The target is a response regulator, or possibly one domain of it: MPTILIVDDEDNLRLLYRKELEDEGFEVLEAASAEEGLRLFEQHRPDLVVLDIRMPGMNGLEAMAQVLDRDRRVPIVLHTAYDSYRDDFTSWAADAYVTKSADTSELVRTVRRLLEERAHLGPPEL

The starting design is an 86-residue minibinder: GIVEELTEELKEEILEILVEEVKNRPKDMPKEEFKREVRNYIRVLMVKYYVKMAKAGVSEKDVSKLFLKIIDKVDEKFDELMKEFQ

Predicted structure:
């Protein structure tokens, strides 16, 4: 059962996405901050990270850098309210870019696709 | 200045990665898988330098524009090295 880490400071949206992903059969870890997210990543080594670009404190780009430093192969989905990042370097650095929406279908499809691609190549050895 | 210094460091490190990885490419690895592995190494480095430049006060728009140009050059250099070390 794949484990997904969601890092997002917006409580209501984070809970919505956790519920939708759990309903699809994933185990979900959630963090309200980049610092909490990194601690959970180190402890649990999730199979995929969903990351908000804009958070108070340590921003999403710093969190991405630290996650990739620990596991360069882990799929990272940037999940943001802003379309302006779609043609940006950060979209190139991530594995996918999904705009936040009350319709969660794009996020679910993206997560499923990336996890299927990772399973085909095999997970990184620990 | 700091931007020029960091940009040259990044370019040198990227080139070192590209040469080393292409020179030592596993003979039985498919090209698409190899390219993805090299991209994963390079993205770790580029995100680290992106954060360094942002912390030094360079606007995100300027860093992004610079880095997208570097990525284009990386793709060109990767193709050149793949031909050279066949």
């Amino acid at each position: 059962m794949p484990t997904i880490l969601i890092v997002d400071d917006e409580d209501n949206l984070r809970l919505l996405y956790r519920k939708e992903l759990e309903d699809e059969g994933f185990e979900v870890l959630e963090a309200a901050s980049a610092e909490e997210g990194l601690r959970l990543f180190e402890q649990h080594r999730p199979d995929l990270v969903v990351l908000d670009i804009r958070m108070p404190g340590m921003n999403g780009l710093e969190a991405m850098a630290q996650v990739l430093d620990r596991d360069r192969r882990v799929p990272i989905v940037l999940h943001t309210a802003y379309d302006s990042y779609r043609d940006d370097f950060t979209s190139w650095a991530a594995d996918a870019y999904v705009t936040k929406s009350a319709d969660t279908s794009e996020l679910v499809r993206t997560v499923r696709r990336l996890l299927e691609e990772r399973a085909h190549l095999g997970p990184p050895e620990l | 200045g700091i931007v020029e210094e960091l940009t040259e460091e990044l370019k040198e490190e990227i080139l070192e990665i590209l040469v080393e990885e292409v020179k030592n490419r596993p003979k039985d690895m498919p090209k698409e898988e190899f390219k993805r592995e090299v991209r994963n190494y390079i993205r770790v480095l580029m995100v680290k330098y992106y954060v360094k430049m942002a912390k030094a006060g360079v606007s995100e728009k300027d860093v992004s524009k610079l880095f997208l140009k570097i990525i284009d050059k990386v793709d060109e250099k990767f193709d050149e090295l793949m031909k050279e070390f066949q």

The binder's second and third helices cover a hydrophobic patch that includes the target's Leu61, Met64, Ala65, Leu68, Phe89 and Trp92. Charged target residues line its rim, among them Glu62, Asp69, Arg72, Arg73 and Asp95. All structures and binding outcomes here are computational estimates, and none has been measured. Each candidate is built on the working design, the best so far, and compared with it.

What happens when the binder takes Glu33 to Arg and Tyr41 to His?

Result: The predicted effect is positive, and this candidate becomes the working design. Glu33 has no lasting contact, whereas Arg33 rests against the target's Leu121 and hydrogen-bonds to its backbone. His41 keeps the tyrosine's packing and hydrogen bond with target Arg72. The new contact may explain the gain, but neither substitution is tested alone.

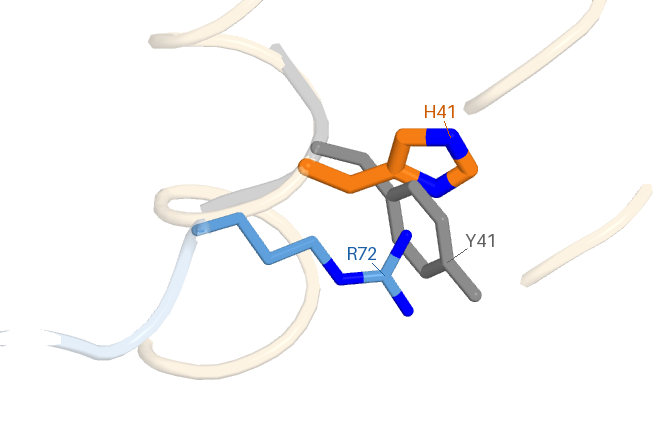
Binder Tyr41 to His beside target Arg72, with the old side chain in gray, the new one in orange and the target in blue. Here and below, any dashes link polar atoms that lie close in one sampled model; only those that persist from model to model count as bonds in the text.

How does the binder fare with His41 to Trp, Arg43 to Tyr and Glu60 to Leu?

Result: Predicted affinity is far lower, so the working design stays. Arg43 forms a salt bridge with target Asp95 and hydrogen-bonds to the target backbone at Arg72, Val74 and Ala93. Tyrosine trades this network for broad hydrophobic packing and a bond to the backbone of target Thr90, and the binder shifts. Trp41 also loses the hydrogen bond to target Arg72, and Leu60 the salt bridge to target Arg54. The added packing apparently cannot repay these polar losses.

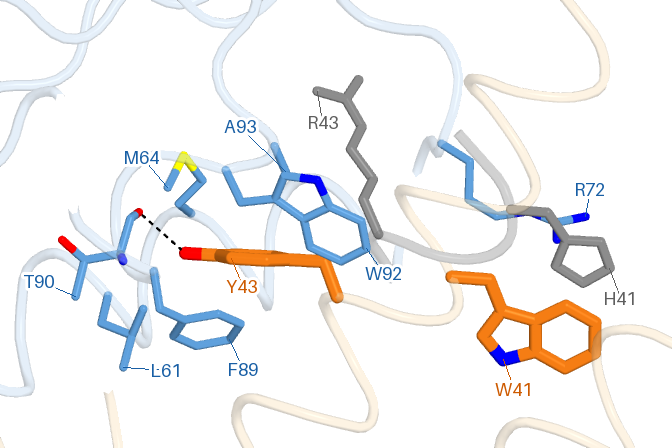
Binder Arg43 to Tyr and His41 to Trp, with target residues including Met64, Arg72, Phe89 and Trp92.

What about Glu21 to Leu, Arg36 to Lys, Asn40 to Gln and Arg43 to Met?

Result: This is a much poorer predicted binder and is set aside. In a shifted pose, Lys36 pairs with target Asp95, Gln40 lies against target Leu68, and Leu21 makes no steady contact. Met43 touches the target's Met64, Phe89 and Ala93, but its side chain cannot donate arginine's hydrogen bonds, a likely part of the loss.

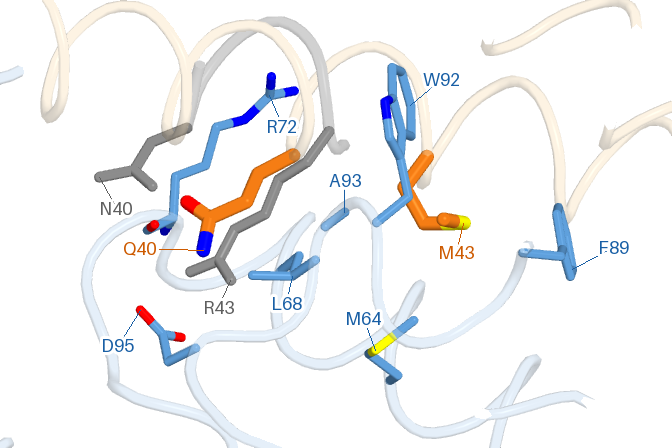
Binder Arg43 to Met and Asn40 to Gln near target Met64, Leu68, Arg72, Phe89 and Asp95.

What comes of Asn40 to Phe, Val47 to Met and Tyr50 to Phe?

Result: Predicted affinity is higher, and all three substitutions carry forward. Phe40 extends the asparagine's contact with target Arg72 to Arg73, plausibly because an aromatic face sits well against arginine. The longer Met47 keeps the valine's partners and also reaches target Ala93, while Phe50 holds target Leu61 and Phe89 without the hydroxyl. Their separate contributions are unknown.

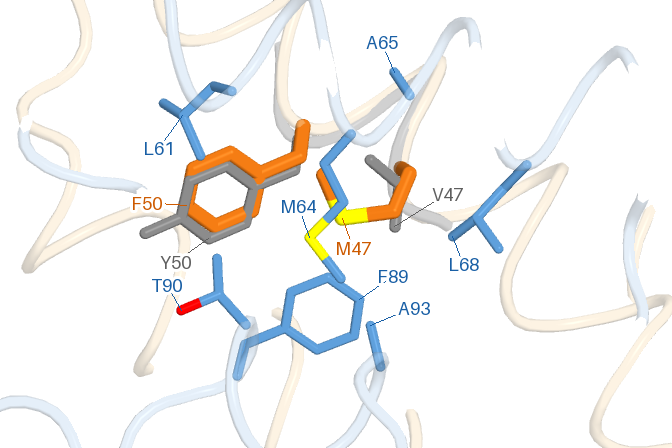
Binder Val47 to Met and Tyr50 to Phe among target Leu61, Met64, Ala65, Phe89 and Ala93.

Where do Lys48 to Glu and Phe50 to Pro lead?

Result: The predicted effect is strongly negative, and neither is kept. The binder cannot be placed reliably, so any explanation rests on the old contacts. Glutamate would put a negative charge where Lys48 pairs with target Asp69. Proline removes the ring that meets target Leu61 and Phe89, and may distort the binder's second helix.

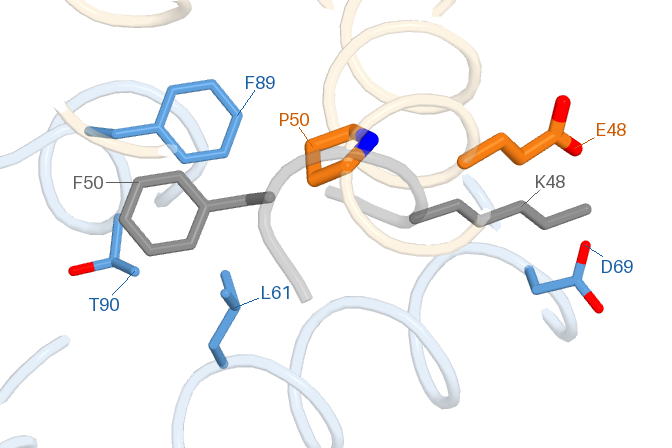
Binder Phe50 to Pro and Lys48 to Glu, with target Leu61, Asp69, Phe89 and Thr90.

What does Phe67 to Tyr do on its own?

Result: Predicted affinity is much lower, so phenylalanine stays. Either ring reaches from the third helix to target Phe89, although the binder's neighboring Leu68 loses its contact with that residue in the candidate. The added hydroxyl may be costly in hydrophobic surroundings, but the contacts hardly explain so large a drop.

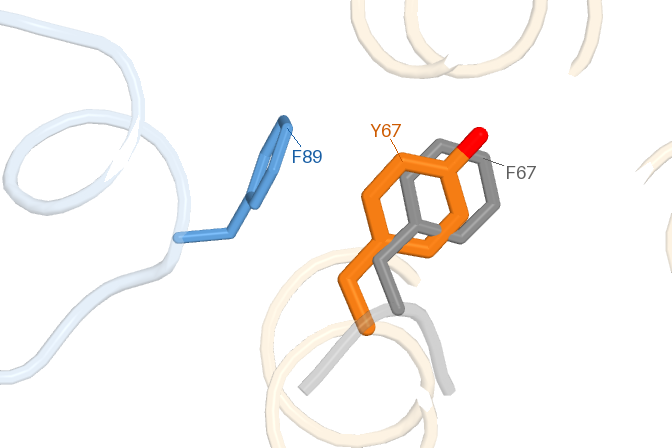
Binder Phe67 to Tyr next to target Phe89.

And His41 to Gln on its own?

Result: The predicted effect is about neutral, and the working design keeps histidine. Glutamine still lies against target Arg72 but no longer hydrogen-bonds to it, suggesting that this bond contributes little.

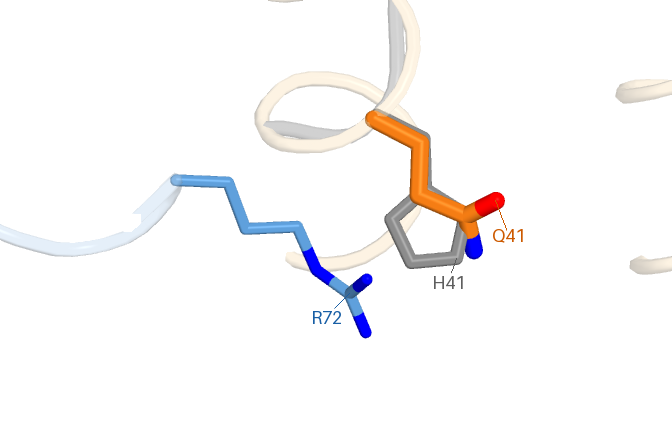
Binder His41 to Gln next to target Arg72.

What follows from Glu37 to Leu, Arg39 to His, Ser64 to Asn and Ile71 to Asn?

Result: The candidate is a far poorer predicted binder and is dropped. Its position on the target is uncertain. In the working design, Glu37 pairs with target Arg73, Arg39 bonds to the backbone of target Trp92 and Ala94, Ser64 bonds to target Asp88 and Phe89, and Ile71 touches target Phe89 and Trp92. With so much altered at once, no single substitution can be blamed.

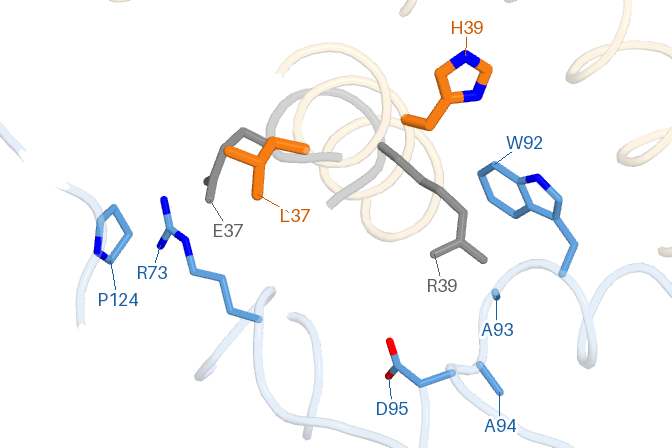
Binder Arg39 to His and Glu37 to Leu, overlaid on the earlier pose near target Arg73, Trp92 and Ala94.

What if the only substitution is Arg43 to Gln?

Result: Predicted affinity is far lower, and arginine remains. No dependable bound arrangement emerges. Glutamine can donate hydrogen bonds, but it is shorter and uncharged, so it probably cannot span the target's backbone groups and cannot form the salt bridge with target Asp95. This candidate shows that position 43 matters to the prediction by itself.

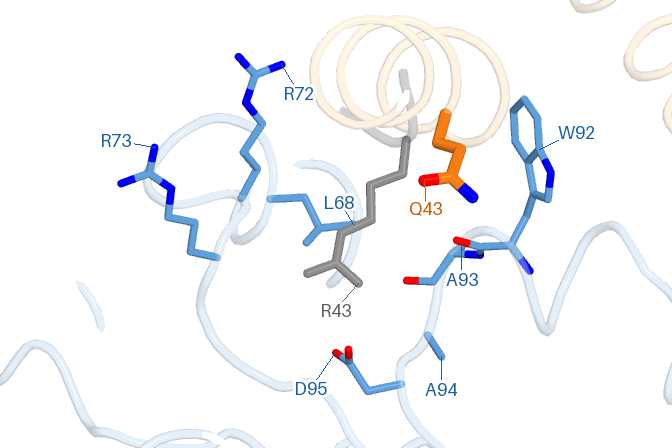
Binder Arg43 to Gln, with target residues including Leu68, Arg72, Trp92, Ala93 and Asp95.

How do Arg43 to Thr, Met46 to Ile and Phe50 to Trp work out?

Result: Their predicted effect is sharply negative, and the working design is unchanged. The model gives no trustworthy placement. Threonine is far too short to reproduce the arginine's network, which could be explanation enough. That obscures any effect of branched Ile46 or bulky Trp50, both replacing residues that touch target Phe89.

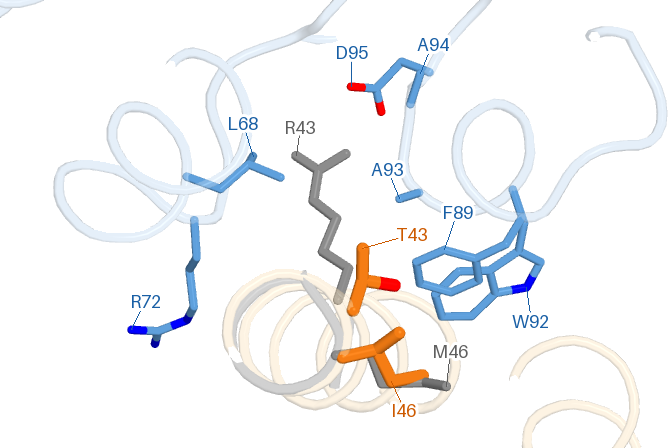
Binder Arg43 to Thr and Met46 to Ile, overlaid on the earlier pose near target Phe89, Trp92 and Asp95.

What is the effect of Val44 to Ala?

Result: This is a better predicted binder and becomes the working design. Valine touches the target's Leu68, Asp69 and Arg72, while alanine here touches only the leucine. Binder Lys48 also loses its salt bridge to target Asp69, and binder Arg39 its bond to the backbone of target Ala94. These losses do not explain a gain. Alanine may relieve crowding or stabilize the helix, which it generally favors more than valine does.

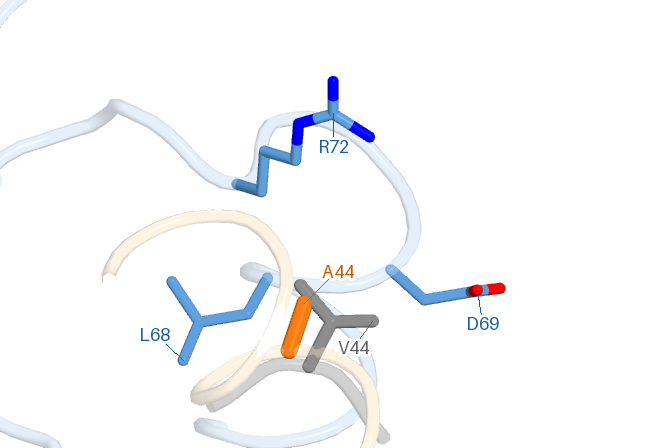
Binder Val44 to Ala facing target Leu68, Asp69 and Arg72.

What happens with Arg43 to Tyr and Lys48 to Phe?

Result: Predicted affinity falls steeply, and both are discarded. The candidate has no reliable modelled position. Lys48 now only grazes target Ala65, so losing the polar network of binder Arg43 seems the likelier cause, though Phe48 may contribute.

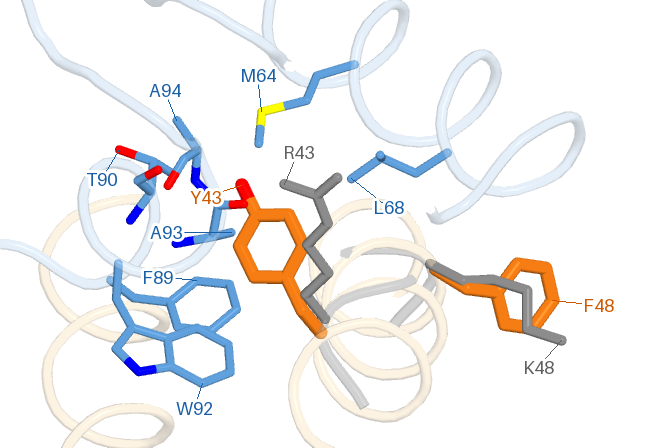
Binder Arg43 to Tyr and Lys48 to Phe, overlaid on the earlier pose near target Met64, Leu68, Phe89 and Trp92.

How about Arg39 to Tyr, Arg43 to Leu, Ala44 to Leu and Lys48 to Arg?

Result: The predicted effect is heavily negative, so none carries forward. Again the binder's placement is unresolved. Leu43 offers no polar group to the target's backbone or Asp95, Tyr39 replaces a side chain bonded to target Trp92, and Leu44 adds bulk where trimming helps. Any of these could matter, while Arg48 at least preserves the charge.

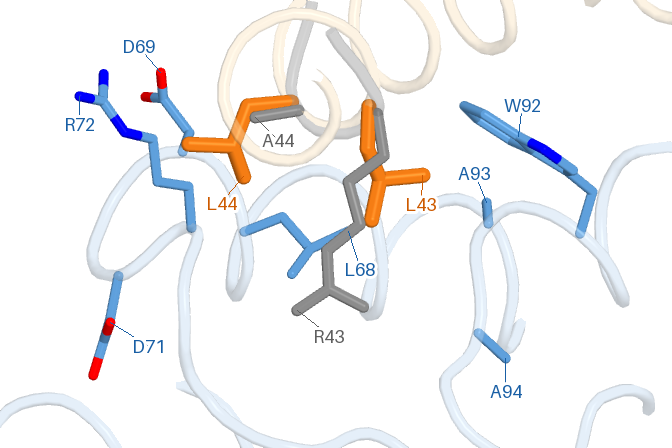
Binder Arg43 to Leu and Ala44 to Leu, overlaid on the earlier pose near target Leu68, Asp69, Arg72 and Trp92.

What do Glu37 to Asp, Met47 to Phe and Glu60 to Tyr bring?

Result: They make a much poorer predicted binder and are not adopted. Asp37 keeps the salt bridge with target Arg73. Phe47 gives up target Leu61 but adds Leu68 and Thr90, and Tyr60 replaces glancing contacts with hydrogen bonds to target Asp88 and Thr90. The contacts do not account for the drop, although a rigid ring at 47 may fit less well than flexible methionine.

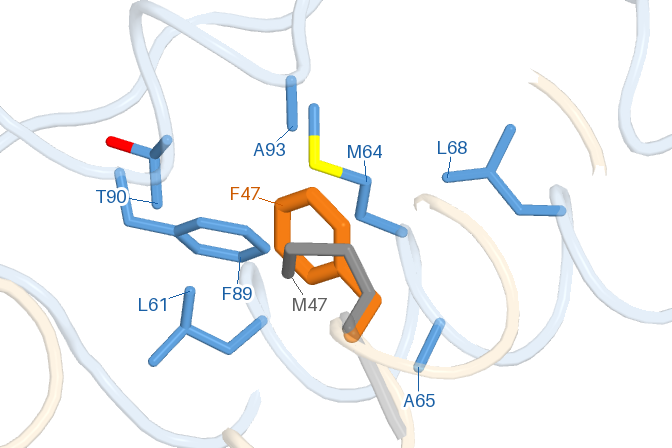
Binder Met47 to Phe among target Leu61, Met64, Leu68, Phe89 and Thr90.

How does the pair Met47 to Tyr and Phe50 to Ile compare?

Result: Predicted affinity is much lower, and the working design stands. Tyr47 loses the methionine's contacts with target Leu61 and Phe89 while gaining target Leu68. Ile50 keeps target Phe89 and trades Thr90 for Leu61, and the binder's own Leu68 loses touch with that phenylalanine. Poorer packing around target Phe89 is a plausible cause, with either substitution potentially responsible.

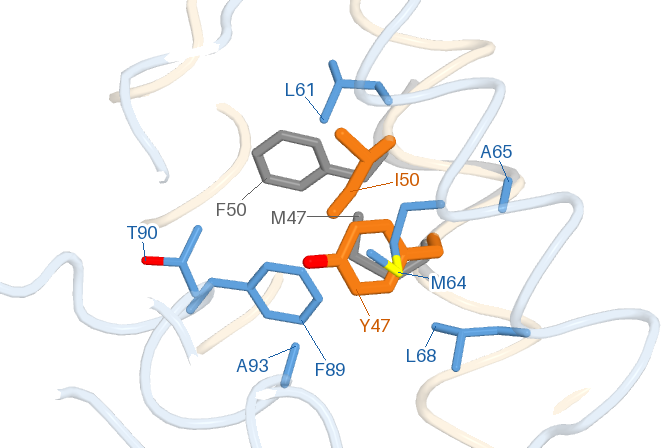
Binder Met47 to Tyr and Phe50 to Ile among target Leu61, Met64, Leu68, Phe89 and Thr90.

What does Arg33 to Leu do?

Result: Predicted affinity is essentially unchanged, and arginine is retained. In the working design, Arg33 bonds to the backbone of target Gly122 and rests on Pro124, whereas leucine merely brushes target Leu121. These contacts near the target's tail appear dispensable.

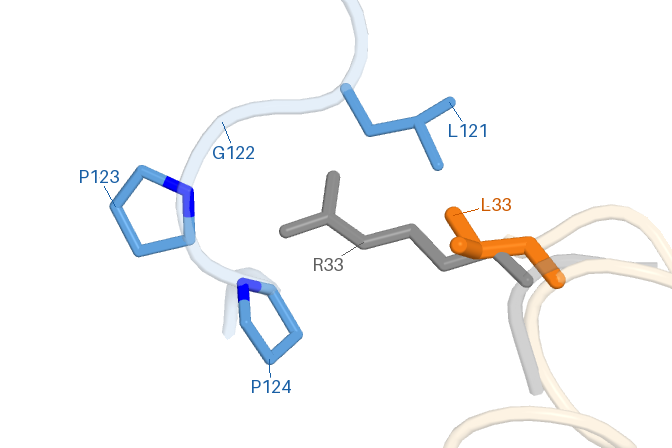
Binder Arg33 to Leu beside target Leu121, Gly122, Pro123 and Pro124.

What comes of Glu12 to Arg, Arg36 to Leu, Ile71 to Ala and Val74 to Ala in the binder?

Result: The predicted effect is positive, and all four join the working design. Leu36 keeps the contact with target Leu121, and Ala71 keeps target Trp92 but releases Phe89. Binder positions 12 and 74 have no lasting target contact before or after. Target Arg118 now meets binder Phe40, though it also sits near the like-charged binder Arg43. Removing the charge at 36 may ease repulsion from this arginine-rich edge, but the contacts single out no cause.

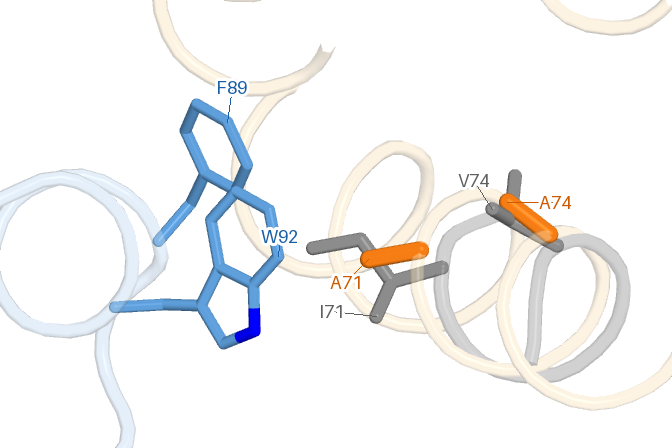
Binder Ile71 to Ala and Val74 to Ala, with target Phe89 and Trp92.

That candidate is the best overall, a far better predicted binder than the start, with a confidently modelled interface: GIVEELTEELKREILEILVEEVKNRPKDMPKERFKLEVRFHIRALMMKYFVKMAKAGVSEKDVSKLFLKIADKADEKFDELMKEFQ

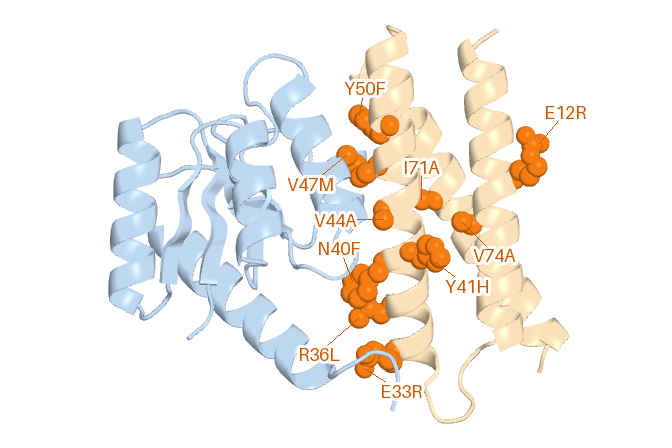
The whole final complex, with the target in pale blue, the binder in pale orange and side chains that differ from the start as orange spheres.

The predictions favor, most clearly, an arginine at binder position 43, where it bonds to the target's backbone and pairs with its Asp95. Every candidate lacking it fares far worse, including the lone change to glutamine. Around it they favor hydrophobic cover for target Phe89, Trp92 and the adjacent helix, supplied by binder Met46, Met47, Phe50, Phe67 and Leu68. Small alanine is preferred to valine at 44 and is compatible with position 71.

At the rim, the favored design sets Phe40 against the target's arginines, pairs Glu37 with target Arg73, and hydrogen-bonds to the target backbone through Arg39 and Ser64, though none of these is tested alone. Binder positions 33 and 41 look more forgiving, accepting leucine and glutamine respectively.

The predictions argue against replacing binder Arg43 or adding a hydroxyl at 67. Less directly, because the substitutions come in groups, they disfavor aromatic rings at 47 and proline within the second helix. Extra contacts alone are a poor guide on this target: a candidate can touch more of the surface and still have much lower predicted affinity.